# Fitting an antibody around a histidine loop

A histidine sits where a helix gives way to a loop on the surface of an immunity protein 40 domain-containing protein from Actinomycetes. That protein was the target for an antibody Fv, and both chains of the starting design converged on the histidine. All structures and binding effects described here are model predictions, not experimental findings.

Target sequence: MTVTDLSFLQPDLQSGARCDPNGEVSWPASQASAVIEALAGSGRLILGLDIRDYQSDGTFIEVPRWSYTGSDVQEACSIALAVLSHGDLPGEWVLVTW

Starting antibody: VH: EVQLVESGGGLIQPGGSLRLSCAASGLELRYFDMHWVRQAPGKGLEWVSVLKLKGKTHYADSVKGRFTISRNNSKNTLYLQMNSLRAEDTAIYYCARDQFLGFDSWGQGTLVTVSS VL: DIQMTQSPSSVSASVGDRVTITCRASQGISIYLAWYQQKPGKAPQLLIYAASILQSGVPPRFSGSGSGTDFTLTITSLQPEDFASYYCQQIDKEGIATFGGGTKVEIK

Folding the sequences together gives this model.
């Protein structure tokens, strides 16, 4: 079981997080932009976004959205925000990887 | 592995109708915006239509009112109903998955020829 | 309506050449631009999305740049398999797309 450190985030972003046992962390879509900006503002490199459609039995369907192969913190942030704002999301939760 | 397979193309006279199908495997259509794109012989790519994952539709002006995009989620199949066909509708028709900021999966296309 | 102006319409080049293709949008489109390669008789394949990000499996000799209205696809050392047609494309937030007119890269 892996526990991801979220202490650099504001309290509402910490409490909004859905943490999986493998260390993956998802947020409600309404918080995802704030999380992306906070990650970049702390110098953390965003590596990807996926959209999750959690089912009533606790399983989820994961829709890959985007992954980043560069090393520029601000570039990753800008693209992540553009990816989130472009069109509809196929689920209410955003998995953010850094 | 994502796979898209178009069918339903053929030879038809002007004014006729055809329905194209795009059978999907390795993805659930309900999670993606899906597109039709056509290419006339020897010409470039022309966007035709989108069915957005939440159900809204858009069409190119050249086909608006004559073409209808739809899907059947239980069959995982996208459709293009083409009515009042014209010679300028002659093209290979592709279906494509929109993976946000790019169409990352395409079928191999189905040929529609409109000729008297 | 967004118009995409792509140039040149064709280019003759040799293996090893640098090839540059440009695409201009009639209004700002941020980074919402993709590049596709199409070989004769085949469906298009995505090369670059978000103006500059290589699709998985695309060789690093391909690169994209630009934002706003002016975009460039560069092939830094042309290979035999790169002789193909190339298209830029914008997609807006409603999913309405527009392709450029295409560029045919031919062997000299």
């Amino acid at each position: 079981m892996t526990v991801t450190d979220l202490s650099f985030l504001q309290p509402d972003l910490q409490s909004g997080a859905r943490c999986d046992p493998n260390g993956e962390v998802s947020w409600p879509a309404s918080q995802a932009s704030a999380v992306i900006e906070a990650l970049a503002g702390s110098g953390r490199l965003i590596l990807g976004l996926d959209i999750r459609d959690y089912q009533s039995d606790g399983t989820f369907i994961e829709v890959p959205r985007w992954s980043y192969t560069g090393s520029d913190v601000q570039e990753a942030c800008s693209i992540a925000l553009a990816v989130l704002s472009h069109g509809d999301l196929p689920g209410e939760w955003v998995l953010v990887t850094w | 592995e994502v796979q898209l397979v178009e069918s339903g193309g053929g030879l038809i006279q002007p004014g006729g109708s055809l329905r194209l199908s795009c059978a999907a495997s390795g993805l659930e259509l309900r999670y993606f915006d899906m597109h039709w794109v056509r290419q006339a012989p020897g010409k470039g790519l022309e966007w035709v239509s989108v069915l957005k994952l939440k159900g809204k539709t858009h069409y190119a002006d050249s086909v608006k009112g004559r073409f209808t995009i739809s899907r059947n989620n239980s069959k995982n199949t996208l459709y293009l109903q083409m009515n009042s066909l014209r010679a300028e509708d002659t093209a290979i028709y592709y279906c494509a998955r929109d993976q946000f900021l790019g169409f990352d999966s395409w079928g191999q296309g189905t040929l529609v020829t409109v000729s008297s | 309506d967004i118009q995409m102006t792509q140039s040149p319409s064709s280019v003759s080049a040799s293996v090893g050449d640098r090839v540059t293709i440009t695409c201009r949008a009639s209004q700002g489109i941020s980074i919402y631009l993709a590049w596709y390669q199409q070989k004769p008789g085949k469906a298009p394949q995505l090369l670059i999305y978000a103006a500059s990000i290589l699709q998985s499996g695309v060789p690093p000799r391909f690169s994209g740049s630009g934002s706003g209205t002016d975009f460039t696809l560069t092939i830094t050392s042309l290979q035999p398999e790169d002789f193909a047609s190339y298209y830029c494309q914008q997609i807006d937030k409603e999913g309405i797309a527009t392709f450029g007119g295409g560029t045919k890269v031919e062997i000299k």

Numbering runs sequentially along each chain, without an antibody numbering scheme. At the start, the target's His86 was surrounded by heavy-chain Leu101 and light-chain Tyr32, Ile91, Asp92 and Lys93. The heavy chain also covered the target's loop from Asp88 to Pro90 and a strand carrying Ile61 and Val63, while the light chain reached the target's Trp66 and the helix bearing Ile79 and Ala82.

Each candidate was made from the current lead, the best design up to that point, and compared with it.

## Heavy-chain F100Y with light-chain K93S

The candidate combining heavy-chain F100Y and light-chain K93S was predicted to bind about as well as the starting design. In CDR-H3, Phe100 had rested against the target's Arg65 and Pro90, and tyrosine kept only Arg65. In CDR-L3, Lys93 had leaned on the target's His86, whereas the short serine just grazed His86 and Gly87. The trimmed contacts seemed to cost little, although opposing effects could have cancelled. Neither mutation was kept.

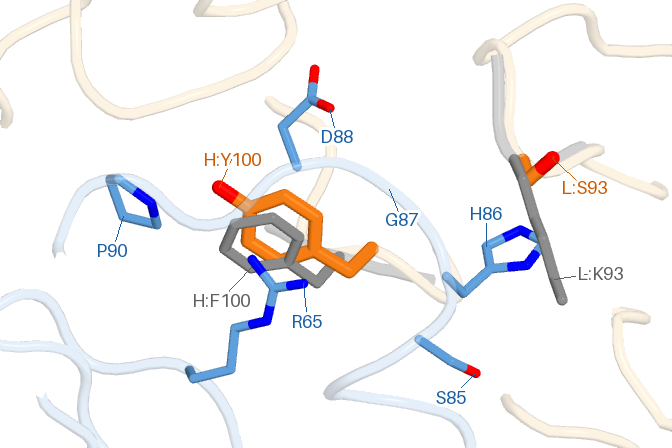
Heavy-chain F100Y and light-chain K93S near the target's Arg65, His86, Gly87 and Pro90, with old side chains in gray, new ones in orange and target residues in blue. These views use one predicted model apiece and draw its polar contacts as dashes; the text follows the consensus of the predictions, so the two can differ.

## Heavy-chain L53V

Introducing L53V into the heavy chain left predicted affinity about where it was. This CDR-H2 leucine had touched the target's Asp88, Leu89 and Pro90, and the shorter valine gave up Leu89. Meanwhile, heavy-chain Lys52 met the target's Asp88, and the backbone of heavy-chain Lys54 hydrogen-bonded to it. The light chain lost contact with the target's Ala82 through Ile31, along with a hydrogen bond to His86. Gains and losses may have balanced, and the starting design stayed in front.

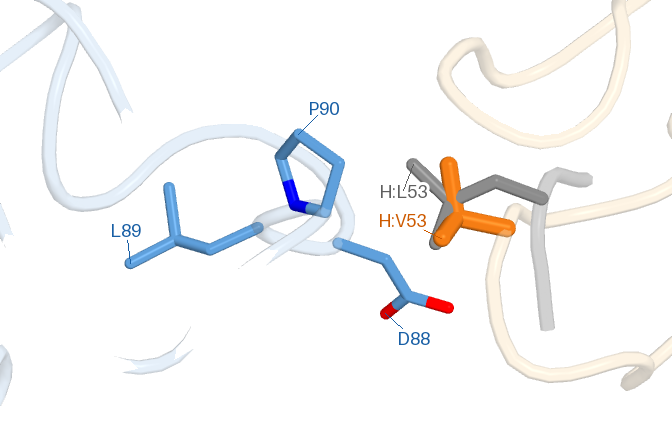
Heavy-chain L53V beside the target's Asp88, Leu89 and Pro90.

## Heavy-chain L53V with light-chain Y32V

The variant pairing heavy-chain L53V with light-chain Y32V was a stronger predicted binder than the current lead. In CDR-L1, Tyr32 had touched the target's Ala82 and His86 and hydrogen-bonded to Ser85. Valine retained only His86. The heavy chain repeated its closer approach to the target's Asp88, and its Asp33 added a hydrogen bond to that residue's backbone, though hydrogen bonds to the target's Asp53 and His86 disappeared elsewhere.

Since L53V alone had been neutral, the gain pointed to Y32V, either by itself or through the pairing. Removing a bulky ring may have let the antibody settle more comfortably on the loop. Both mutations were carried forward.

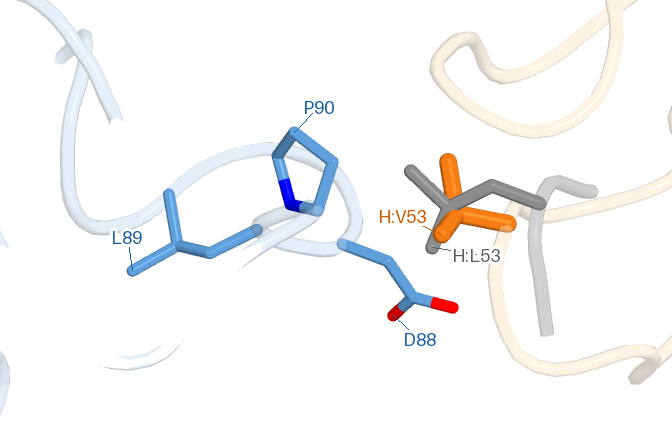
The heavy-chain L53V mutation of this pair, with the target's Asp88, Leu89 and Pro90.

## Heavy-chain K52R

The predicted effect of heavy-chain K52R on binding was roughly neutral. Lys52, in CDR-H2, had formed a salt bridge with the target's Asp88. Arginine still lay against Asp88 but traded the salt bridge for a hydrogen bond to the backbone of the target's His86. Heavy-chain Asp33 also lost its hydrogen bond to the loop. The longer basic side chain apparently offered a comparable arrangement, and lysine stayed.

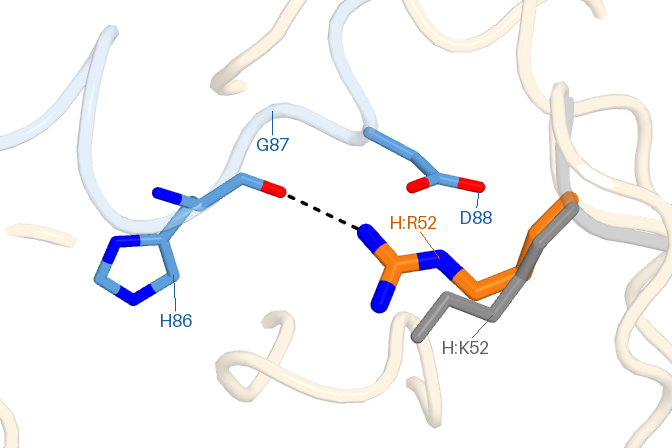
Heavy-chain K52R beside the target's His86, Gly87 and Asp88.

## Light-chain Y49I

Set against the current lead, the light-chain Y49I variant was expected to bind about equally well. The framework tyrosine had lain against the target's Trp66, which isoleucine scarcely reached. That suggested the large ring was contributing little overall. The mutation was not adopted.

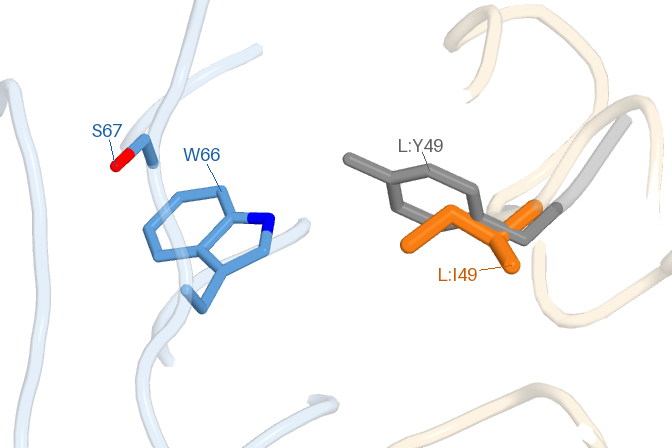
Light-chain Y49I near the target's Trp66 and Ser67.

## Heavy-chain F100E

Introducing F100E into the heavy chain raised predicted affinity. The phenylalanine had rested on the target's Arg65, while glutamate lay against Trp66 instead. An acid near an arginine suggests a salt bridge, but this model showed none. Glutamate may simply have suited the polar edge of the strand better than a phenyl or phenol ring, though the contacts did not settle the reason. This candidate became the current lead.

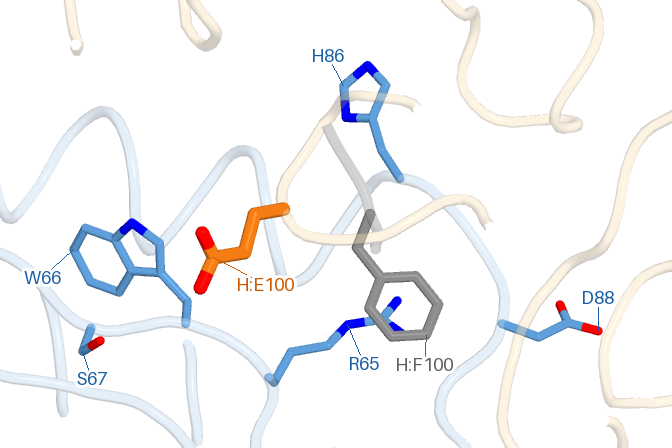
Heavy-chain F100E with the target's Arg65, Trp66, Ser67, His86 and Asp88.

## Heavy-chain D33H

The heavy-chain D33H variant was predicted to be a far weaker binder than the current lead. Asp33, in CDR-H1, had hydrogen-bonded to the backbone of the target's Asp88 despite the nearness of their negative charges. Histidine removed that repulsion, kept the bond and touched the target's Gly87 and Asp88. Heavy-chain Glu100 even gained a salt bridge to the target's Arg65.

However, heavy-chain Lys52 lost its packing against the target's Asp88, and Val53 lost both packing and a backbone hydrogen bond there. The ring probably crowded CDR-H2 away from the loop, so aspartate was retained.

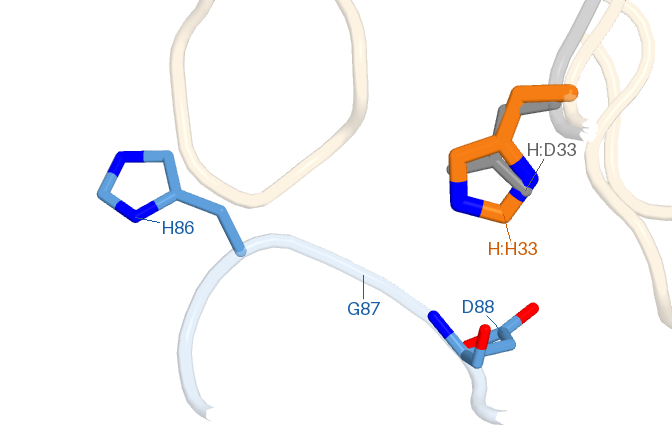
Heavy-chain D33H next to the target's His86, Gly87 and Asp88.

## Heavy-chain Y31I

The modelled effect of heavy-chain Y31I on binding was negative. This CDR-H1 tyrosine had spanned a nonpolar patch formed by the target's Ile61, Val63 and Pro90. Isoleucine kept Val63 and Pro90 but fell short of Ile61. Being hydrophobic was apparently not enough where the patch rewarded the reach of a ring. Tyrosine stayed.

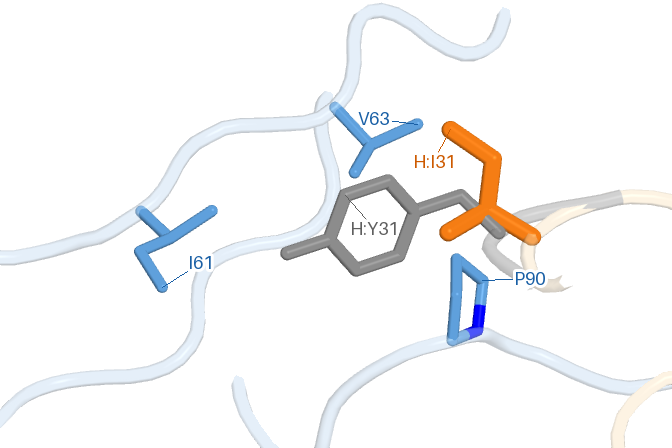
Heavy-chain Y31I facing the target's Ile61, Val63 and Pro90.

## Heavy-chain L101Q

Compared with the current lead, the heavy-chain L101Q variant was predicted to bind much more weakly. Leu101, in CDR-H3, had nestled among the target's Ala82, Val83 and His86. With glutamine, the complex could not be modelled reliably, so its new contacts were unknown. A plausible explanation is that a polar amide pays to shed water and gets little back from such a nonpolar spot. The mutation was dropped.

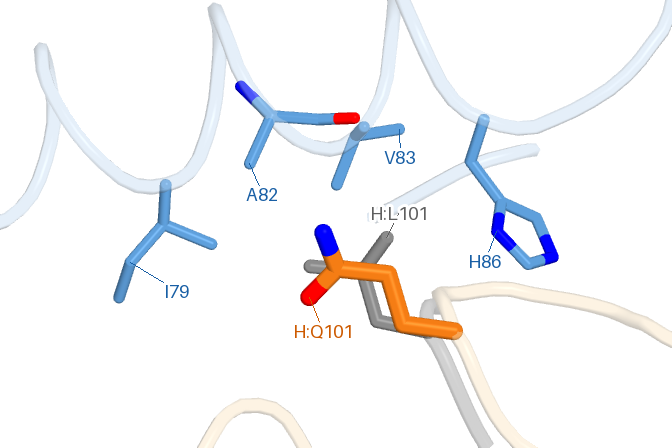
Heavy-chain L101Q with the target's Ile79, Ala82, Val83 and His86.

## Heavy-chain R30K

Introducing R30K into the heavy chain made little difference to computed affinity. Neither arginine nor lysine at this CDR-H1 position touched the target consistently, and the swap preserved the positive charge. The current lead was unchanged.

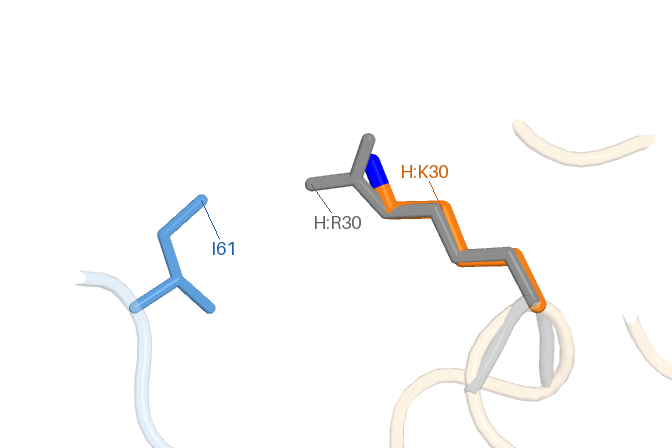
Heavy-chain R30K with the target's Ile61.

## Heavy-chain K54N

The heavy-chain K54N variant was a much weaker predicted binder than the current lead. Lys54, in CDR-H2, had lain against the target's Asp88 and hydrogen-bonded to it through its own backbone. Asparagine also touched and hydrogen-bonded to Asp88, but heavy-chain Asp33 and Lys52 both drew away from it. Losing a positive charge near the acid may have loosened the whole cluster. Lysine was kept.

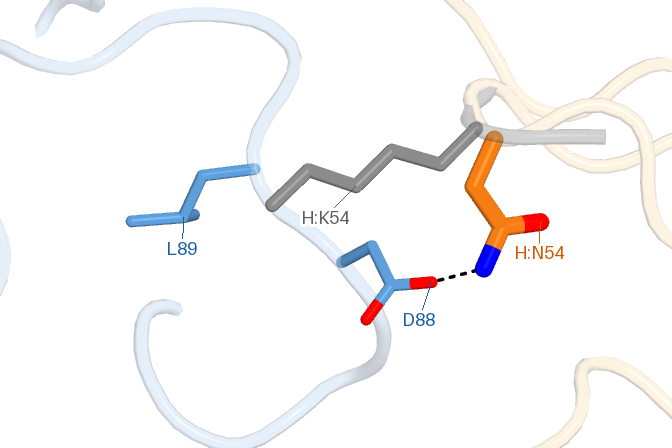
Heavy-chain K54N beside the target's Asp88 and Leu89.

## Heavy-chain L101I

The computed effect of heavy-chain L101I on binding was about neutral. Isoleucine kept leucine's contact with the target's His86 but lost Ala82 and Val83. Read alongside the glutamine result, this suggested that nonpolar character beside the histidine mattered more than the exact shape. Leucine remained in place.

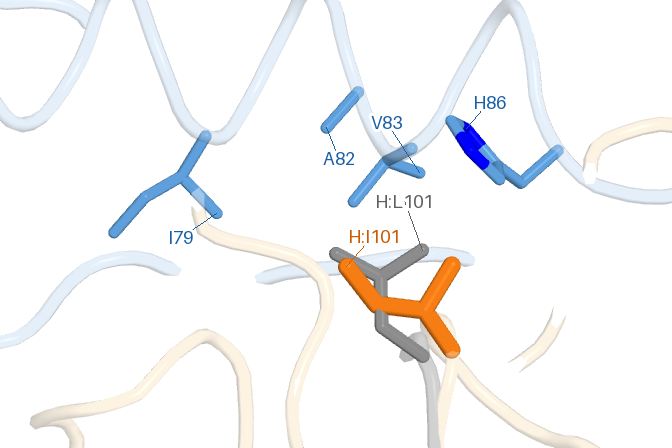
Heavy-chain L101I with the target's Ile79, Ala82, Val83 and His86.

## Light-chain V32S

Next to the current lead, the light-chain V32S variant was expected to bind far more weakly. Valine had pressed against the target's His86, but serine made no lasting contact. Light-chain Lys93 also let go of the histidine, and new contacts to it from heavy-chain Asp98 and light-chain Ile91 did not make up the difference. With tyrosine apparently too bulky and serine too small or polar, a compact hydrophobe looked the best fit. Valine stayed.

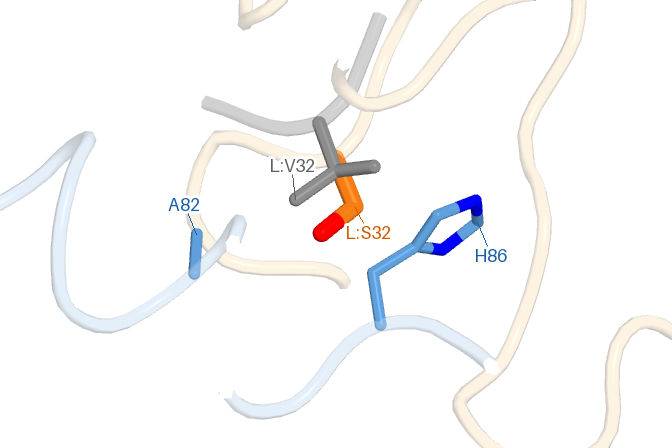
Light-chain V32S near the target's Ala82 and His86.

## Light-chain Y49H

Introducing Y49H into the light chain increased predicted affinity. In the current lead, Tyr49 had both packed against the target's Trp66 and hydrogen-bonded to it. Histidine kept just the hydrogen bond, and light-chain Lys93 gained a backbone-to-backbone bond with the target's Gly87. A smaller polar ring may have preserved the useful interaction while easing the fit, whereas isoleucine had shed bulk but had no side-chain group for hydrogen bonding. This candidate took over as the current lead.

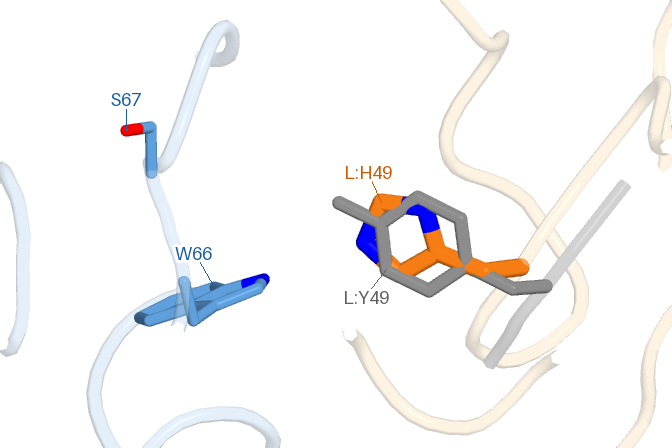
Light-chain Y49H near the target's Trp66 and Ser67.

## Heavy-chain F32V

The heavy-chain F32V variant was modelled as a weaker binder than the current lead. Phe32, in CDR-H1, had touched the target's Val63, while valine found no stable partner. Heavy-chain Gln99 also lost the target's Arg65, and light-chain Lys93 lost its bond to the target's Gly87. The ring may have braced nearby loops as well as covering the strand, and it was retained.

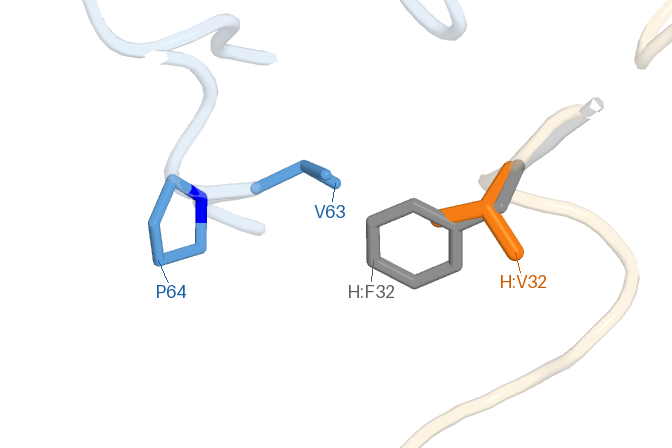
Heavy-chain F32V near the target's Val63 and Pro64.

## The resulting antibody

The best design overall carried heavy-chain L53V and F100E with light-chain Y32V and Y49H. It was predicted to bind far better than the starting antibody, and its interface was modelled with confidence.

Final antibody: VH: EVQLVESGGGLIQPGGSLRLSCAASGLELRYFDMHWVRQAPGKGLEWVSVLKVKGKTHYADSVKGRFTISRNNSKNTLYLQMNSLRAEDTAIYYCARDQELGFDSWGQGTLVTVSS VL: DIQMTQSPSSVSASVGDRVTITCRASQGISIVLAWYQQKPGKAPQLLIHAASILQSGVPPRFSGSGSGTDFTLTITSLQPEDFASYYCQQIDKEGIATFGGGTKVEIK

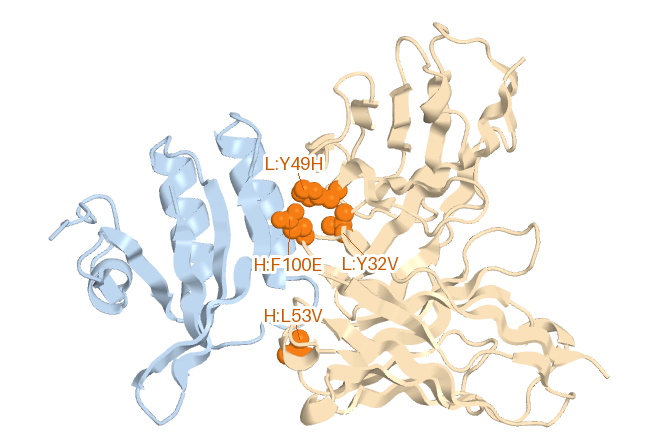
The whole final complex, with the target in pale blue, the antibody in pale orange and the side chains that differ from the start as orange spheres.

## What this target wants from a binder

Around the target's His86, the predictions favored aliphatic side chains: leucine or isoleucine at heavy-chain 101 and a compact valine at light-chain 32. The polar replacements tried at these positions were very costly.

At the target's Asp88, they favored an intact cluster of heavy-chain Asp33, a basic residue at 52, Val53 and Lys54. Removing the apparent charge conflict with histidine at 33 was counterproductive, as was replacing Lys54 with asparagine.

Over the target's Ile61, Val63 and Pro90, the models preferred the rings of heavy-chain Tyr31 and Phe32 to smaller branched residues. Near the target's Trp66 they preferred polar partners, namely light-chain His49 and heavy-chain Glu100, which in the final model also hydrogen-bonded to the backbone of the target's Ser67. Overall, the predictions favored keeping aromatic bulk on the nonpolar patch and avoiding changes that loosened the hold on the target's loop from His86 to Asp88.